Designing an antibody Fv against a Streptomyces acyl carrier protein

How can an antibody grip a surface where exposed hydrophobic side chains lie among both acids and arginines? This site on a Streptomyces acyl carrier protein mixes all three across its helices and loops. The structures and binding outcomes here are predictions, with no affinity measurements behind them.

Target: MNAAEVVNTLLVQRFGVAPADITHETPLRTLRLDSLALEELRVLIEERLDIDLDEVSLTPRNTVGQLVTAVDGNVPA

Starting Fv: VH: EVQLVQSGAEVKKPGESLKISCKGSGYTFTDYHIGWVRQMPGKGLEWMGIISPYLSITRYSPSFQGQVTISADKSITTAYLQWSSLKASDTAMYYCARFAPGGKEAGQQLWGQGTLVTVSS VL: DIVMTQTPLSSPVTLGQPASISCRSSQSLEDEDGDIYLSWLQQRPGQPPRLLIYEGSNRASGVPDRFSGSGAGTDFTLKISRVEAEDVGVYYCMQELEGTYTFGGGTKVEIK

Predicted starting complex, target first:
Amino acid sequence: MNAAEVVNTLLVQRFGVAPADITHETPLRTLRLDSLALEELRVLIEERLDIDLDEVSLTPRNTVGQLVTAVDGNVPA
Amino acid sequence: EVQLVQSGAEVKKPGESLKISCKGSGYTFTDYHIGWVRQMPGKGLEWMGIISPYLSITRYSPSFQGQVTISADKSITTAYLQWSSLKASDTAMYYCARFAPGGKEAGQQLWGQGTLVTVSS
Amino acid sequence: DIVMTQTPLSSPVTLGQPASISCRSSQSLEDEDGDIYLSWLQQRPGQPPRLLIYEGSNRASGVPDRFSGSGAGTDFTLKISRVEAEDVGVYYCMQELEGTYTFGGGTKVEIK
């Protein structure tokens, strides 16, 4: 699975986000992800893609698109 | 019959350790977060911290960071609040509460019955 | 640190009359999209808290429609349109902005 597929799957399946609410421009805050949920999301992405996101800053102000881009930049080619 | 059941009342002396429990049943325990709230006698509510039992990730209120330990054992669907050395000022009612992570079920909080902790010499 | 200030501290009310509880935050609980990070809880005597209102104005499941929440920015109000005996208790506002949680000091509603 690619970065976008993993992020969208986790938002829907783990965090109950409606698929229609997910766009590149959607801020994570508007999906009601608090700081604990965001930390959980980061760890789950790391596990699914077998990557290290320790250097990635993830805040509620980031958009879904920004998150996907950051994750994709850490996936080996 | 979705419920959170807390361990019974405790009477302790200053300097003793204590671990109280919050057992979730009737739902998938790892799908939700568990928070702890203190209520001192005659006082209001104070948020202490929260845990994701799925990954054992915790977040503490700044006032309680380093003062208590929050943990969970997902194999027995139980969250814990723990002191290494109790003080008389820890005398309070302690509640656990269930919160949905993320954007769904925001209106679906569930509260335990409370655990009264009395610390006196 | 977001400070939550509730008024009044006590609200004695005649049965069947309205009650109004105010909560003020030290910073906006409304994000740039207009979403509200404010909840109201009820604690009846000898009971744990329960959720009444979430997201500023949405009633939780099983909450009677005599309870309503309103407000924006830093100023929020909980109203009980016709107080009943079962409404006796302490009411708390709670903020959940940006991974921090704080409660207001509580407002005691009682029958006079």

Numbering is sequential along each chain. Binder residues are marked VH or VL, and unmarked residues are the target's. Each mutant is built on and compared with the template, the best design so far.

1. Problem: VH Y54 rests against R14 and L44, VH G102 grazes F15, L31 to L33 and A37, and VL L97 brushes R29. What follows from VH Y to Q at position 54, VH G to L at 102 and VL L to K at 97? Solution: The mutant ranks far worse and yields no reliable pose. Lost aromatic packing or crowding in CDR-H3 could be responsible.

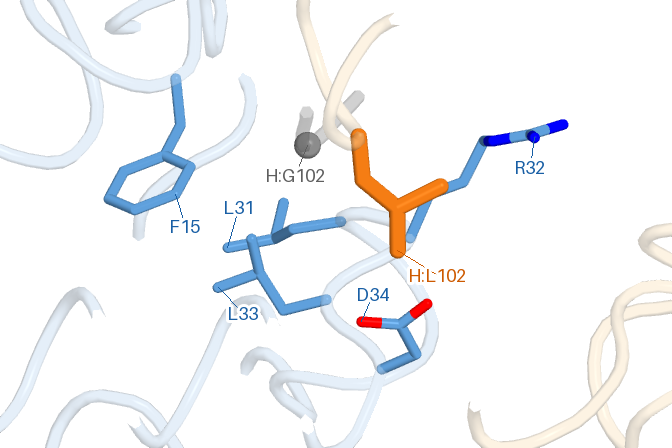
VH G to L at position 102 is shown near F15 and L31 to D34, with the old side chain gray, the new orange and target residues blue. In every panel, a dashed line is a polar contact in that particular model; the text follows the consensus of the predictions, so the two can differ.

2. Problem: VH P101, in CDR-H3, lies against F15. Does P to T at position 101 matter? Solution: The ranking is about the same, and the template stays. Threonine only skims F15 and R32, and some VL contacts disappear, suggesting that the proline's packing is dispensable.

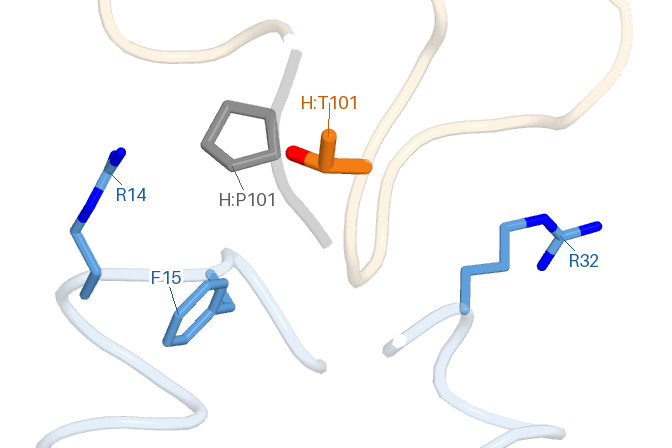
VH P to T at position 101 is shown with R14, F15 and R32.

3. Problem: VH D31, in CDR-H1, forms a salt bridge with R14. What does D to E at position 31 do? Solution: It ranks about level and is not kept. The longer acid finds no lasting partner, so this bridge may contribute little.

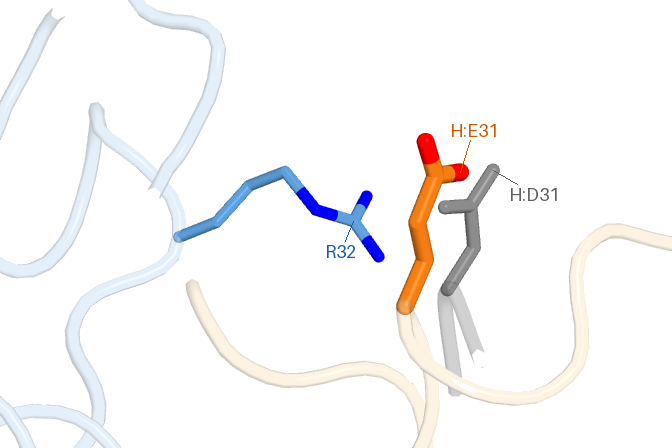
VH D to E at position 31 appears with R32, the old binder overlaid on the new pose.

4. Problem: VH H33, in CDR-H1, touches L36 and A37 and hydrogen-bonds to E40. How does H to R at position 33 fare? Solution: It is predicted to bind better and becomes the template. Arginine keeps the L36 contact and bridges to D34, which also gains a hydrogen bond from the VL G99 backbone. Pairing this acid with a long cation probably outweighs the lost contacts, including VH I50 against L36.

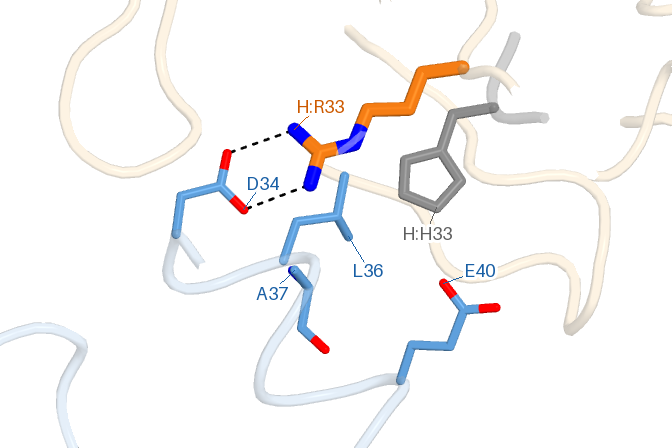
VH H to R at position 33 is shown with D34, L36, A37 and E40.

5. Problem: VH R33 holds D34 and L36, VL Y37 meets R32 and the R29 backbone, and VL E98 bonds to R29 and S35. What about VH R to A at position 33, VL Y to E at 37 and VL E to K at 98? Solution: This ranks far worse, with no dependable pose. Removing two salt bridges and placing lysine near R29 are plausible causes.

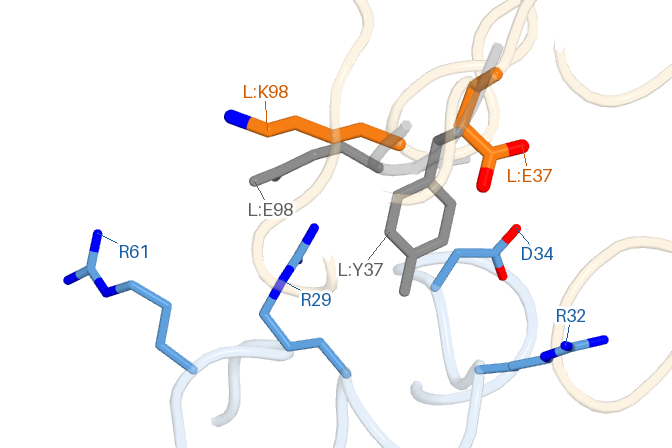
VL E to K at position 98 and Y to E at 37 appear with R29, R32, D34 and R61.

6. Problem: VH S52, in CDR-H2, hydrogen-bonds to E40, while in CDR-L1, VL D31 touches R29 and VL Y37 meets R29 and R32. What comes of VH S to D at position 52, VL D to E at 31 and VL Y to D at 37? Solution: The combination is expected to hurt. VH D52 bridges to R14 and VL E31 to R29, but VL D37 loses contact and VH D52 sits near E40. Repulsion and the missing ring may outweigh the new bridges.

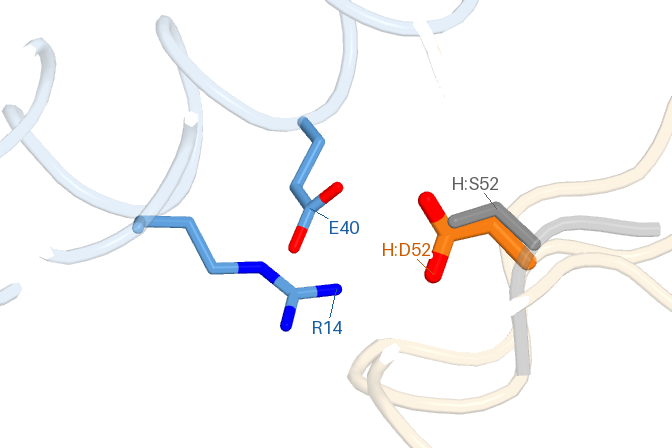
VH S to D at position 52 is shown with R14 and E40.

7. Problem: The VH T30 backbone bonds to R14, VH R33 holds D34 and L36, and VL D31 touches R29. How do VH T to E at position 30, VH R to K at 33 and VL D to Y at 31 compare? Solution: The mutant ranks worse. All three positions keep their contacts, which leaves the cause unclear. Elsewhere, VL E98 loses its bridge to R29 while VL D35 gains one to R32.

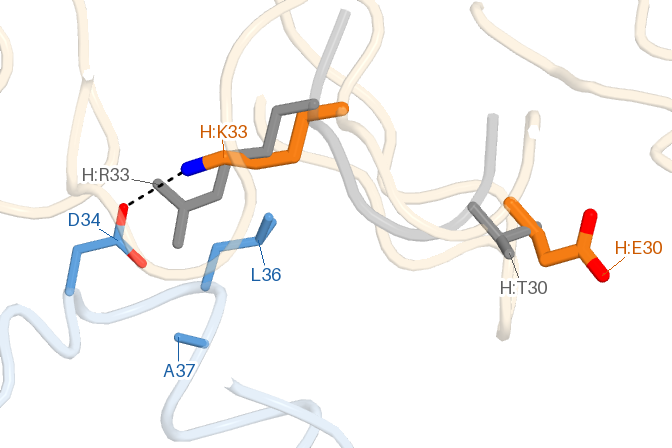
VH R to K at position 33 and T to E at 30 appear with D34, L36 and A37.

8. Problem: In CDR-H2, VH Y54 covers R14 and L44, and VH R59 meets L36 and the S35 backbone. What happens with Y to K at position 54 and R to L at 59? Solution: Predicted binding is worse. VH L59 touches S35 and L36, but VH K54 finds no partner, the pose shifts, and CDR-H1 loses its bonds to R14. Lysine is probably a poor substitute for a ring beside that arginine.

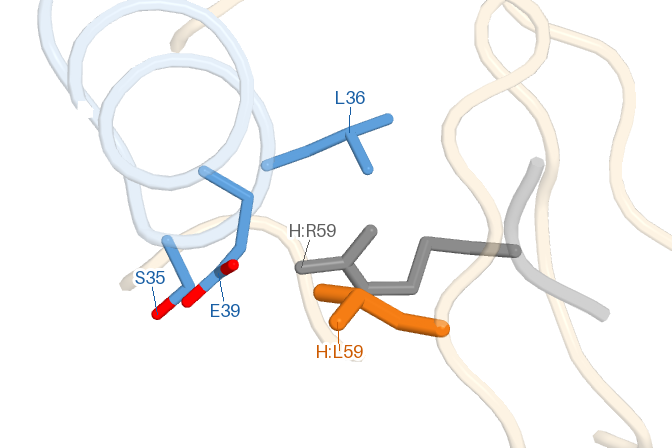
VH R to L at position 59 is shown with S35, L36 and E39.

9. Problem: In CDR-L3, VL E98 bridges to R29 and bonds through its backbone to S35, while VL Y101 grazes D34. What do E to D at position 98 and Y to F at 101 bring? Solution: The pair ranks better and is carried forward. VL D98 trades the bridge for hydrogen bonding to both the side chain and backbone of S35, VL F101 makes no stable contact, and the VH G103 backbone bonds to R32. The shorter acid seems suited to S35, though neither mutation is tested alone.

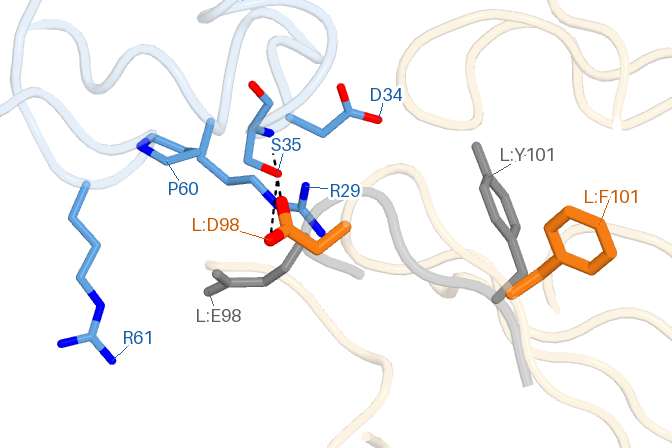
VL E to D at position 98 and Y to F at 101 appear with R29, D34, S35, P60 and R61.

10. Problem: VH I57 lies on L36, E39 and E40, VH P101 brushes R32, and the VH G103 backbone bonds to R32. What results from I to L at position 57, P to V at 101 and G to M at 103? Solution: Together they rank worse. VH L57 loses L36, VH V101 reaches F15, and VH M103 bonds to the F15 backbone and touches G16, V17, L31 and R32. The added contacts apparently fail to repay what is lost.

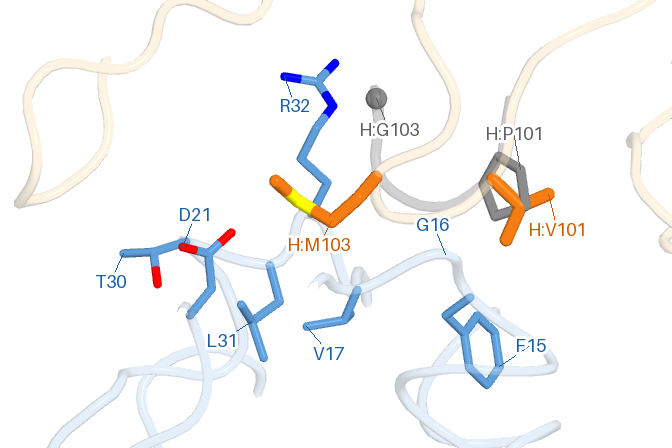
VH G to M at position 103 and P to V at 101 appear near F15, V17 and R32, the old binder overlaid on the new pose.

11. Problem: VH G103 bonds to R32, and VL D33, in CDR-L1, touches T30. How do VH G to M at position 103 and VL D to K at 33 fare? Solution: They are expected to hurt. Lysine still touches T30, while methionine lies against F15 and G16 without the R32 bond, making it the likelier cause.

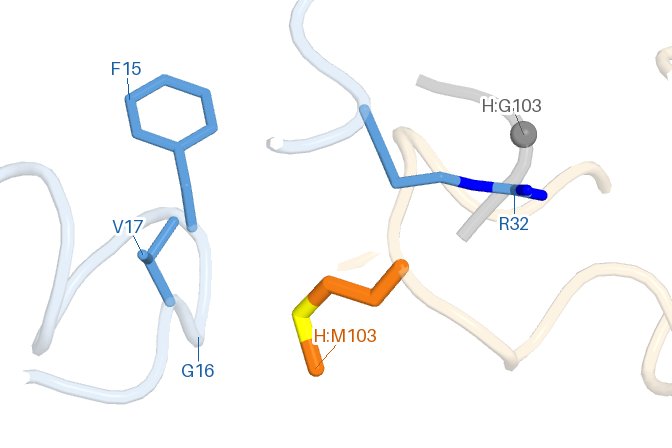
VH G to M at position 103 appears with F15, G16, V17 and R32, the old binder overlaid on the new pose.

12. Problem: VH R33 holds D34 and L36, VH S52 bonds to E40, and the VH G102 backbone bonds to D34. What about R to Y at position 33, S to N at 52 and G to L at 102? Solution: The mutant ranks far worse and cannot be placed with confidence. Disrupted bonding around D34 is a reasonable guess.

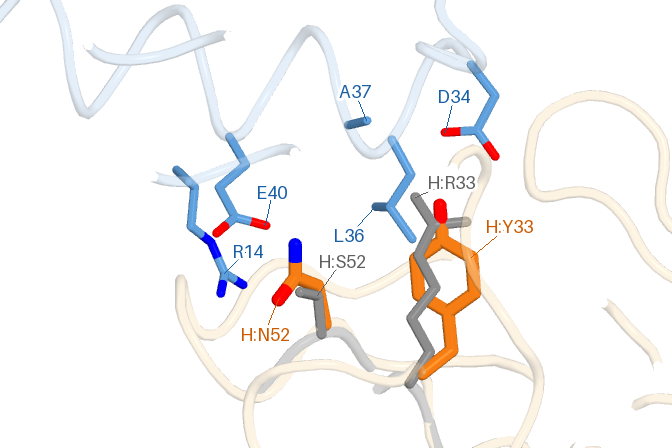
VH R to Y at position 33 and S to N at 52 appear near D34, L36 and E40, overlaid on the template's pose.

13. Problem: VH G103 offers R32 a backbone hydrogen bond. What does G to M at position 103 do alone? Solution: It is predicted to bind worse. Methionine touches R32 but the bond is gone, suggesting that the loop relies on glycine's small size or flexibility.

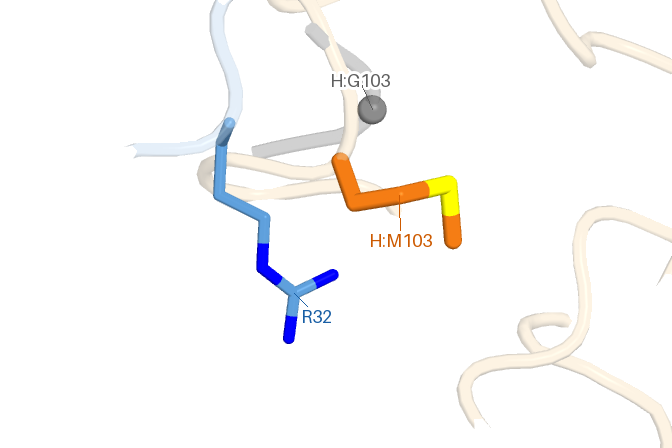
VH G to M at position 103 is shown with R32.

14. Problem: VH T58, in CDR-H2, and VH A106, in CDR-H3, have no regular target partner, and VL D33 touches T30. What follows from VH T to I at position 58, VH A to L at 106 and VL D to K at 33? Solution: This ranks better and becomes the template. VL K33 adds a hydrogen bond to the T30 backbone, VH L106 grazes R32, and VH I58 stays out of contact. VH G103 now pairs with R32 backbone to backbone. These backbone bonds may explain the gain, but no single mutation can be credited.

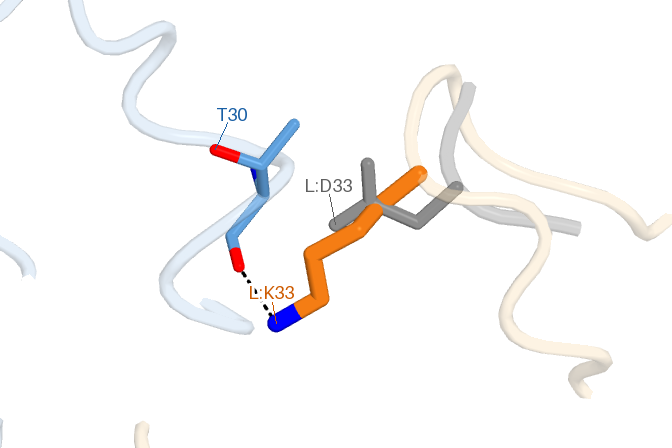
VL D to K at position 33 is shown with T30.

15. Problem: VH P101 now has no stable contact, and VH G103 pairs with the R32 backbone. How do P to V at position 101 and G to M at 103 fare here? Solution: They rank worse. CDR-H3 gains contacts from F15 to V17, but R32 loses both the backbone bond and its bridge to VL D35, probably an unfavorable exchange.

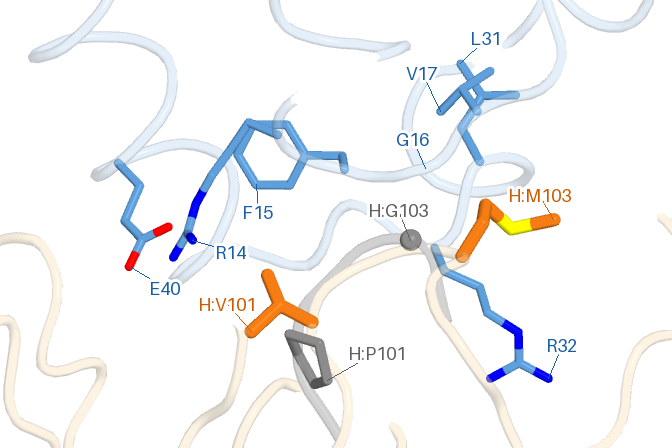
VH G to M at position 103 and P to V at 101 appear near R14 to V17, L31 and R32.

16. Problem: VH I57 covers L36, E39 and E40, VH R59 touches L36, and VL Y37 skims R29 and R32. What comes of VH I to A at position 57, VH R to H at 59 and VL Y to D at 37? Solution: Predicted binding is far worse. VL D37 bridges to R32, but VH A57 and VH H59 hardly reach L36, and the pose shifts. Lost packing against the helix likely dominates.

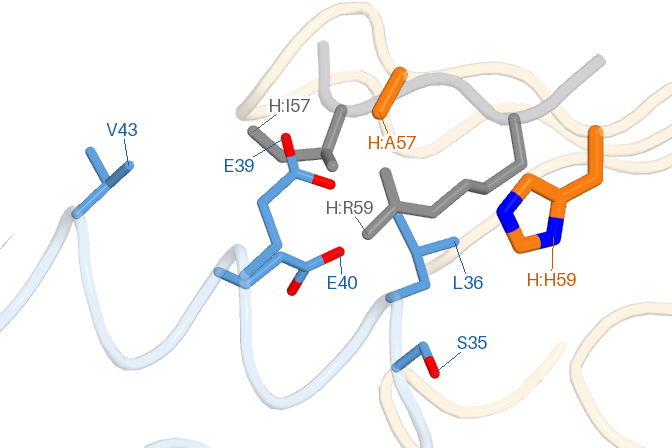
VH I to A at position 57 and R to H at 59 appear with S35, L36, E39, E40 and V43.

17. Problem: With VH G103 paired to the R32 backbone, what does G to M at position 103 do alone on this template? Solution: It ranks far worse. Methionine bonds to the F15 backbone instead and touches V17, L31 and R32, while VH L55, VL D31 and VL D35 lose packing. Accommodating the side chain seems to disturb the wider interface.

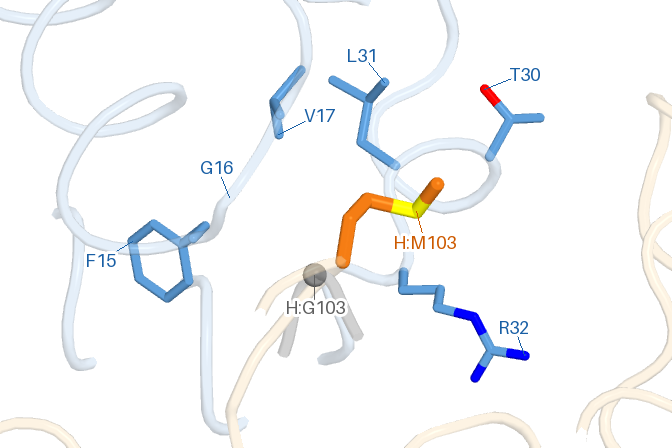
VH G to M at position 103 is shown with F15 to V17 and T30 to R32.

The best design is mutant 14, which ranks far better than the start. It carries VH R33, VH I58, VH L106, VL K33, VL D98 and VL F101.

Final Fv: VH: EVQLVQSGAEVKKPGESLKISCKGSGYTFTDYRIGWVRQMPGKGLEWMGIISPYLSIIRYSPSFQGQVTISADKSITTAYLQWSSLKASDTAMYYCARFAPGGKELGQQLWGQGTLVTVSS VL: DIVMTQTPLSSPVTLGQPASISCRSSQSLEDEKGDIYLSWLQQRPGQPPRLLIYEGSNRASGVPDRFSGSGAGTDFTLKISRVEAEDVGVYYCMQELDGTFTFGGGTKVEIK

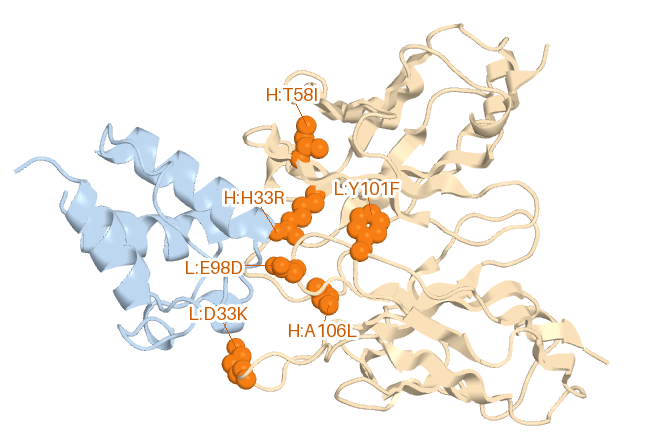
The final complex shows the target in pale blue, the binder in pale orange and side chains that differ from the start as orange spheres.

The predictions favor a binder that makes polar bonds along the target from T30 to S35. That means arginine at VH 33 for D34, glycine at VH 103 for the R32 backbone, and acids at VL 35 and VL 55 for the R32 side chain. Aspartate at VL 98 for S35 and lysine at VL 33 for T30 also fit, though both are supported only in combination. On the helical face, the favored designs keep an aromatic ring at VH 54, branched hydrophobic residues at VH 55 and VH 57, and a small neutral hydrogen-bond donor at VH 52.

The clearest thing to avoid is methionine at VH 103. Combined mutations also argue against bulk at VH 102, an acid at VL 37 or beside E40, and thinner packing over L36. In these models, new salt bridges and extra contacts with F15 do not make up for disturbing that arrangement.